Client: The target is a small GTP-binding protein from Saprospira, possibly just one domain of it. Its sequence: MKNSKIIFTGSFAAGKSSILAQLVGDTFQSSYHTTIGPRFLEHKRGKAHYFFVDLGGEVGQEKIPPIRFINAKHIVYVVDLSRPQLFEQAKKDLTFLSRKYPDIPLYFLANKQDLLAEDILAKRLAALPQEPVLICSAKTAENIQEIWKLF

The starting minibinder: SLADKIIAKIKEVIKKIGKVISEIFETEGVNLSEFAPDFNKADQLNEVFLDLEESNSDDHDAIRKVLKEAEELHERMLKKFEEAKAKLAQ

Where does it sit?

Consultant: On a site running from the target's N-terminus, across strands carrying Y32, F40, E42 and F51, to a short helix with I67 and R68. The binder meets it with helices 1 and 2 and their connecting loop. All structures and binding outcomes here are computed, not measured.

Client: The first step changes the binder's S33 and F39: S33Q and F39E.

Consultant: The pair is predicted to be very harmful, so the start remains the working design. S33 hydrogen-bonds to the target's S30 and E42, and F39 lies against its F51; the variant has no reliable placement. Putting a charge beside an aromatic ring may be costly, but either change could be responsible.

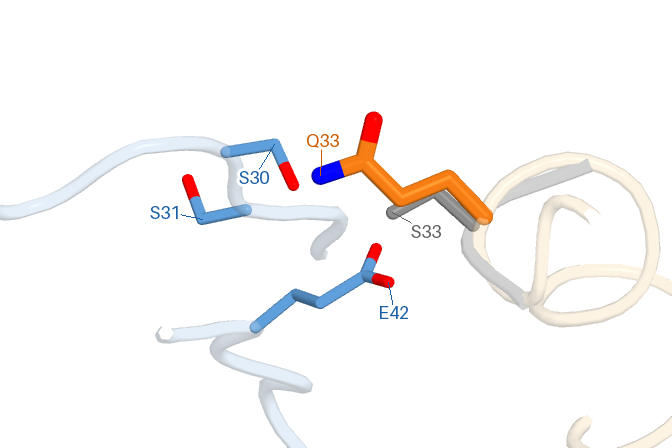
S33Q overlaid on the earlier pose near S30, S31 and E42, with the old side chain gray, the new one orange and target residues blue. These views use one predicted model apiece and draw its polar contacts as dashes; the text goes by what most predictions agree on, which may be fewer bonds.

Client: What about P37A, in helix 2?

Consultant: It is expected to hurt badly and is dropped. The proline rests on the target's Y32, while the alanine variant finds no convincing pose, leaving the cause unclear.

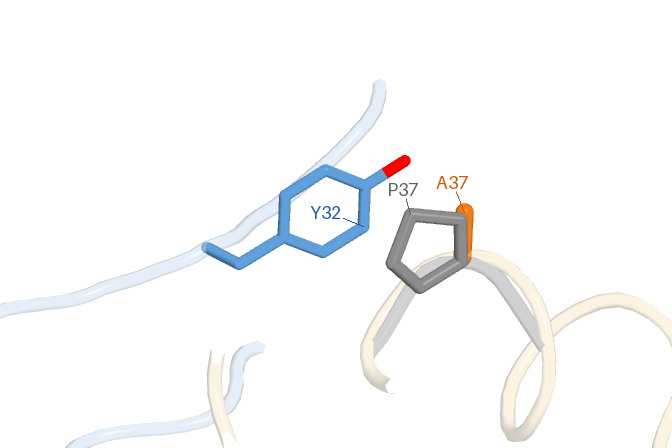
P37A overlaid on the earlier pose, beside the target's Y32.

Client: And A36H, next door?

Consultant: That is predicted to be very helpful and enters the working design. Alanine touches only the target's Y32 and F40. Histidine also reaches S31, E42 and F51, and hydrogen-bonds to E42 as the binder's S33 loses its side-chain bond there. A flat, polar ring plausibly suits this mix of aromatics and an acid. Elsewhere, the binder's E28 gains contact with K2, and its E54 a salt bridge with K63.

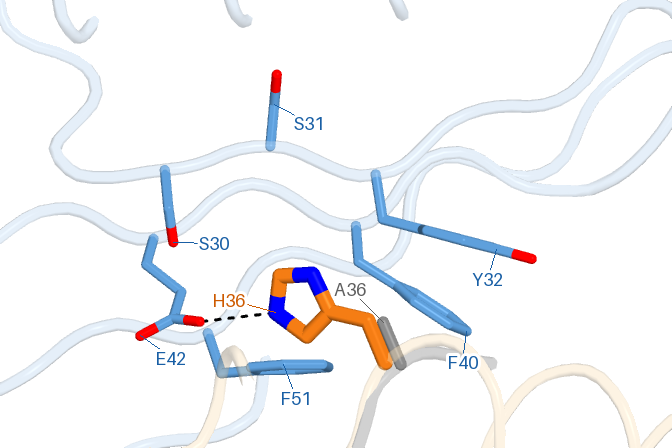
A36H with the target's Y32, F40, E42 and F51.

Client: Further along helix 2, N46H with E47A?

Consultant: Together they are expected to help, and both are kept. H46 preserves asparagine's contacts with the target's P65 and I67, including the hydrogen bond to I67's backbone, and adds P66. A47 settles against P65, which glutamate only grazes. Closer packing on this nonpolar patch may outweigh losing the E54 salt bridge, though neither change can be credited alone.

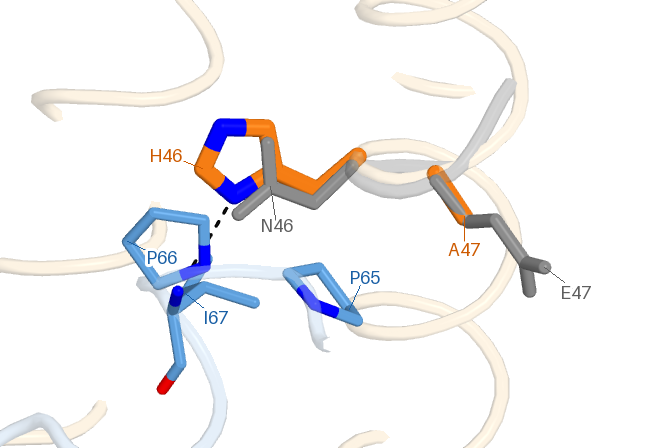
N46H and E47A with the target's P65, P66 and I67.

Client: Then A47P with E54Y?

Consultant: These are predicted to be harmful and are discarded. Proline still meets the target's P65, although the binder's D43 no longer does, and neither residue at 54 has a lasting contact. Proline may strain helix 2, but the tyrosine cannot be cleared.

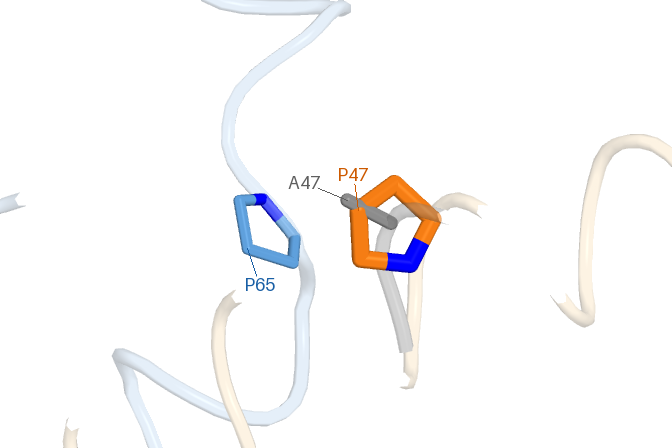
A47P beside the target's P65.

Client: In helix 1, G18A and F25L?

Consultant: The combination is expected to hurt, so neither stays. Alanine meets the target's I67 and I70 more fully than glycine. Leucine retains F51, N71 and the backbone hydrogen bond to N3, but loses K5. The ring's reach may matter, or the added methyl may crowd the isoleucines.

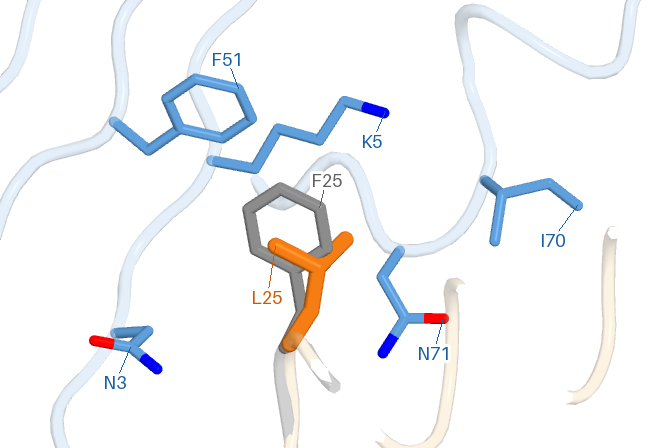
F25L with the target's N3, K5, F51 and N71.

Client: How do L32T and A47I fare?

Consultant: They are predicted to be very harmful and are left out. Threonine keeps the target's F51 and hydrogen-bonds to E42, but gives up leucine's contact with H49. Isoleucine, like alanine, touches P65. The binder's T27 also loses its bond to N3, and H36 and P37 leave Y32. Both new residues are beta-branched and could unsettle the helix.

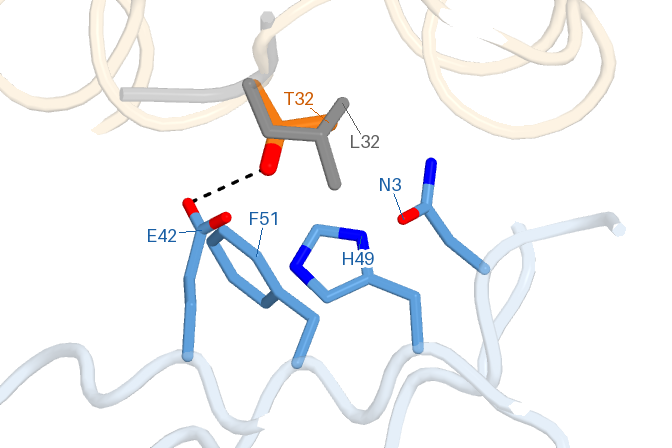
L32T with the target's N3, E42, H49 and F51.

Client: What does reverting with H36A do?

Consultant: It is expected to hurt, so histidine stays. Alanine holds only the target's F40, losing Y32, F51 and the hydrogen bond to E42. A new backbone bond from the binder's L32 to E42 apparently cannot compensate, which supports a direct role for the ring.

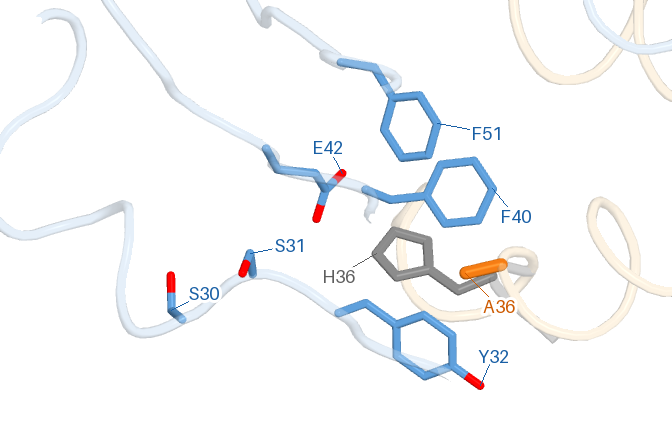
H36A with the target's Y32, F40, E42 and F51.

Client: And H46Q?

Consultant: This step is predicted to be harmless, but brings no gain and is not adopted. Glutamine loses the target's P66 while keeping P65, I67 and the bond to I67's backbone. The P66 contact therefore seems dispensable.

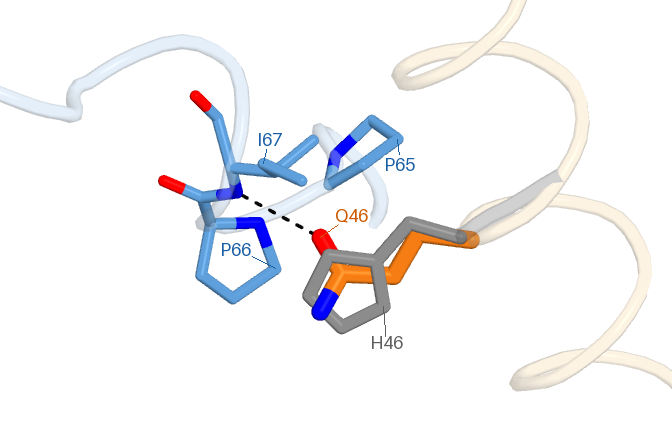
H46Q with the target's P65, P66 and I67.

Client: E26G in helix 1, with A42F in helix 2?

Consultant: That pair is expected to hurt severely and is rejected. E26 only brushes the target's N71, and A42 its I67; the variant cannot be placed with confidence. Glycine might loosen the helix end, or phenylalanine might not fit.

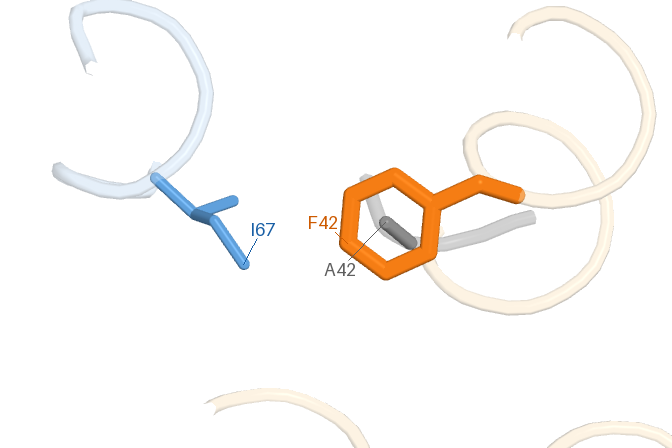
A42F beside the target's I67.

Client: Next, D43E?

Consultant: It is predicted to be harmless, with no benefit, so aspartate remains. Both acids touch the target's P65 and form a salt bridge with R68. The longer glutamate also reaches P38 and I67, to no apparent advantage.

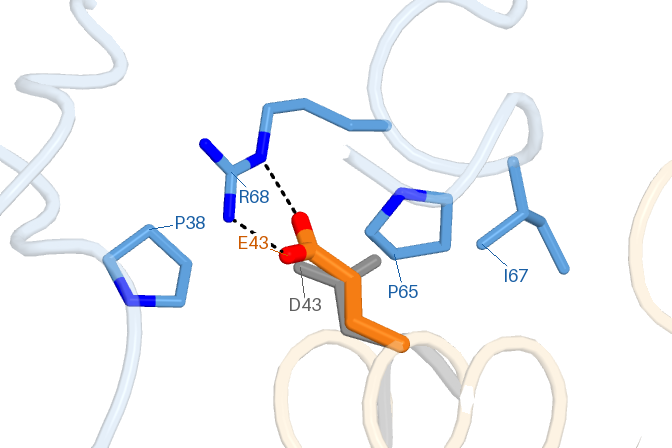
D43E with the target's P38, P65, I67 and R68.

Client: What about P37W?

Consultant: Tryptophan is predicted to be harmless, and the working design stands. It makes no persistent target contact, so proline's touch on Y32 looks optional here. The contacts do not explain why alanine, in the starting design, fares so much worse.

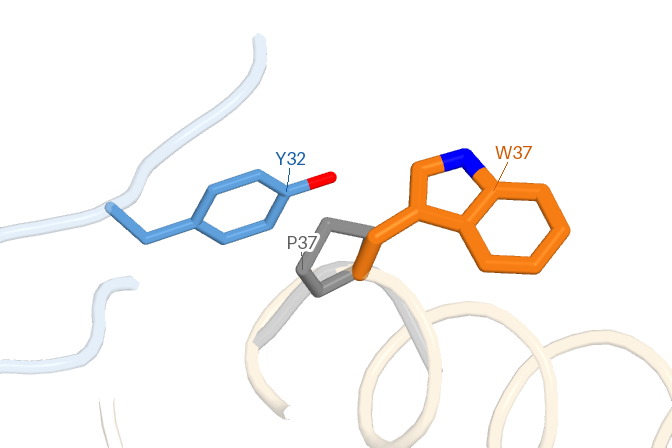
P37W near the target's Y32.

Client: In the loop, E28Y?

Consultant: This is expected to hurt greatly and is set aside. Glutamate lies against the target's M1 and K2 and hydrogen-bonds to M1's backbone; with tyrosine, no dependable pose emerges. An acid probably suits this positively charged end of the chain.

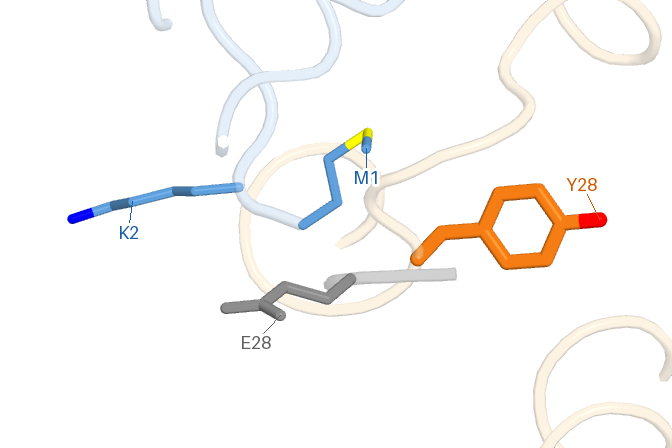
E28Y overlaid on the earlier pose, near the target's M1 and K2.

Client: And L32F?

Consultant: Phenylalanine is predicted to be harmful, so leucine stays. It adds the target's N3 and E42 to H49 and F51, but the binder's E28 loses K2 and H36 packs less against E42. The bulkier ring may displace its neighbors.

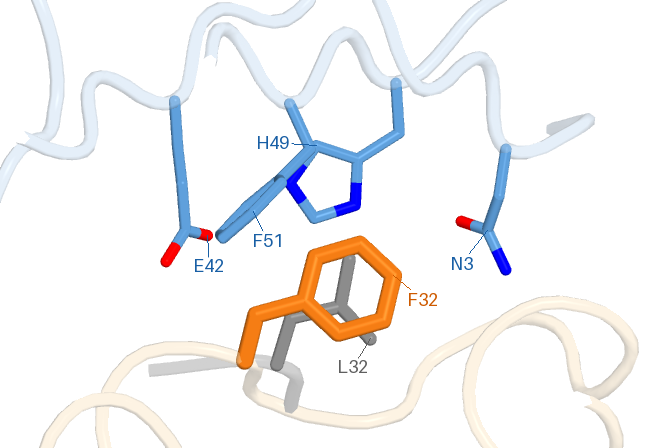
L32F with the target's N3, E42, H49 and F51.

Client: S33Y, on its own?

Consultant: That change is predicted to be harmless and is not carried forward. In the working design, position 33 bonds to the target's E42 through its backbone, which tyrosine can do equally well. The binder's H36, P37 and N40 lose Y32 without evident cost.

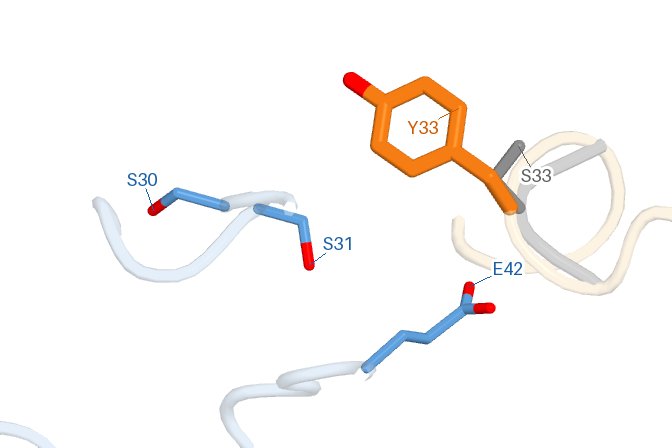
S33Y with the target's S30, S31 and E42.

Client: How about A47S?

Consultant: Serine is predicted to be harmless too, and alanine is retained. Contact with the target's P65 fades, while the binder's N40 shifts from Y32 to F40 and P37 leaves Y32. Close packing at 47 seems unnecessary.

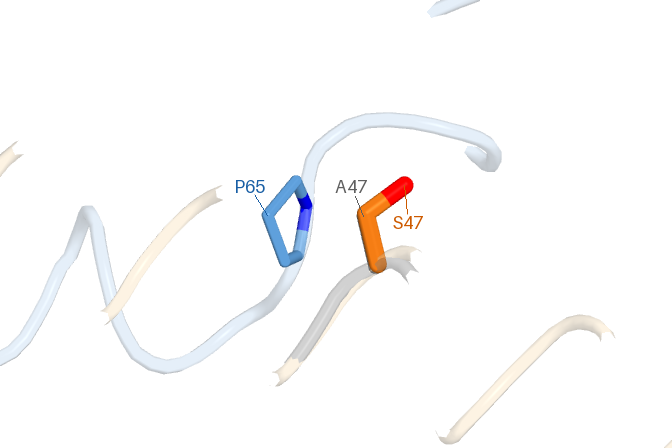
A47S beside the target's P65.

Client: And D43G?

Consultant: It is expected to help and joins the working design. Glycine gives up the salt bridge with the target's R68 and only skims P65, I67 and R68. However, the binder's N40 now hydrogen-bonds to R68, through both backbone and side chain, and contacts F40. Removing the acid may free the arginine for this arrangement.

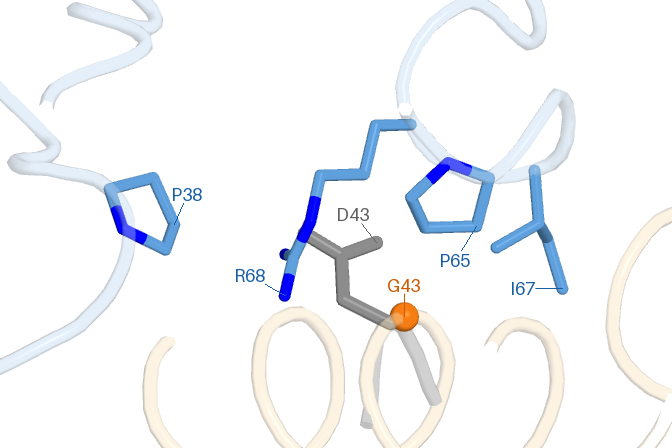
D43G with the target's P38, P65, I67 and R68.

Client: Which design is best overall?

Consultant: The one carrying A36H, D43G, N46H and E47A, predicted to bind far better than the start, with a confidently modelled interface: SLADKIIAKIKEVIKKIGKVISEIFETEGVNLSEFHPDFNKAGQLHAVFLDLEESNSDDHDAIRKVLKEAEELHERMLKKFEEAKAKLAQ

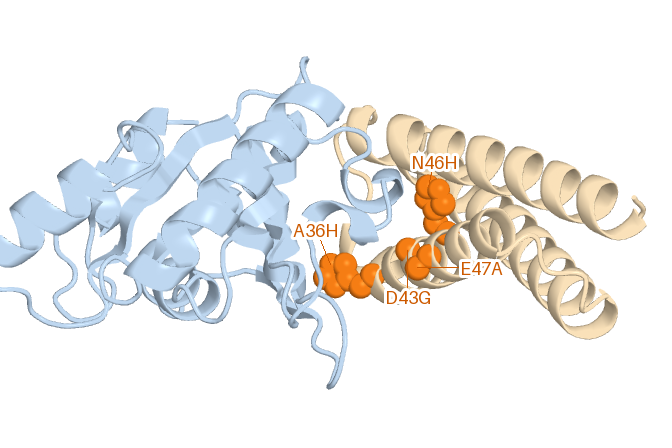
The final complex, target pale blue and binder pale orange, with side chains that differ from the start as orange spheres.

Client: So what does this target want from a binder?

Consultant: The predictions favor histidine at binder position 36, set among the target's aromatics and bonded to E42. They favor leucine at 32 against H49 and F51, and glutamate at 28 by the N-terminus. At 46, histidine or glutamine can bond to the backbone of I67, with a small residue at 47. Glycine at 43 is preferred to an acid, with N40 engaging R68.

The binder's I17 and I21 cover the target's I67, and F25 and F39 flank its F51, although no step tests these alone. Positions 33 and 37 accept tyrosine and tryptophan, respectively.

The predictions disfavor alanine at 36 or 37, tyrosine at 28 and phenylalanine at 32. A charge at 39, bulk at 42, and proline or isoleucine at 47 are suspect, but appear only in paired changes. Extra contacts alone do not ensure better predicted binding.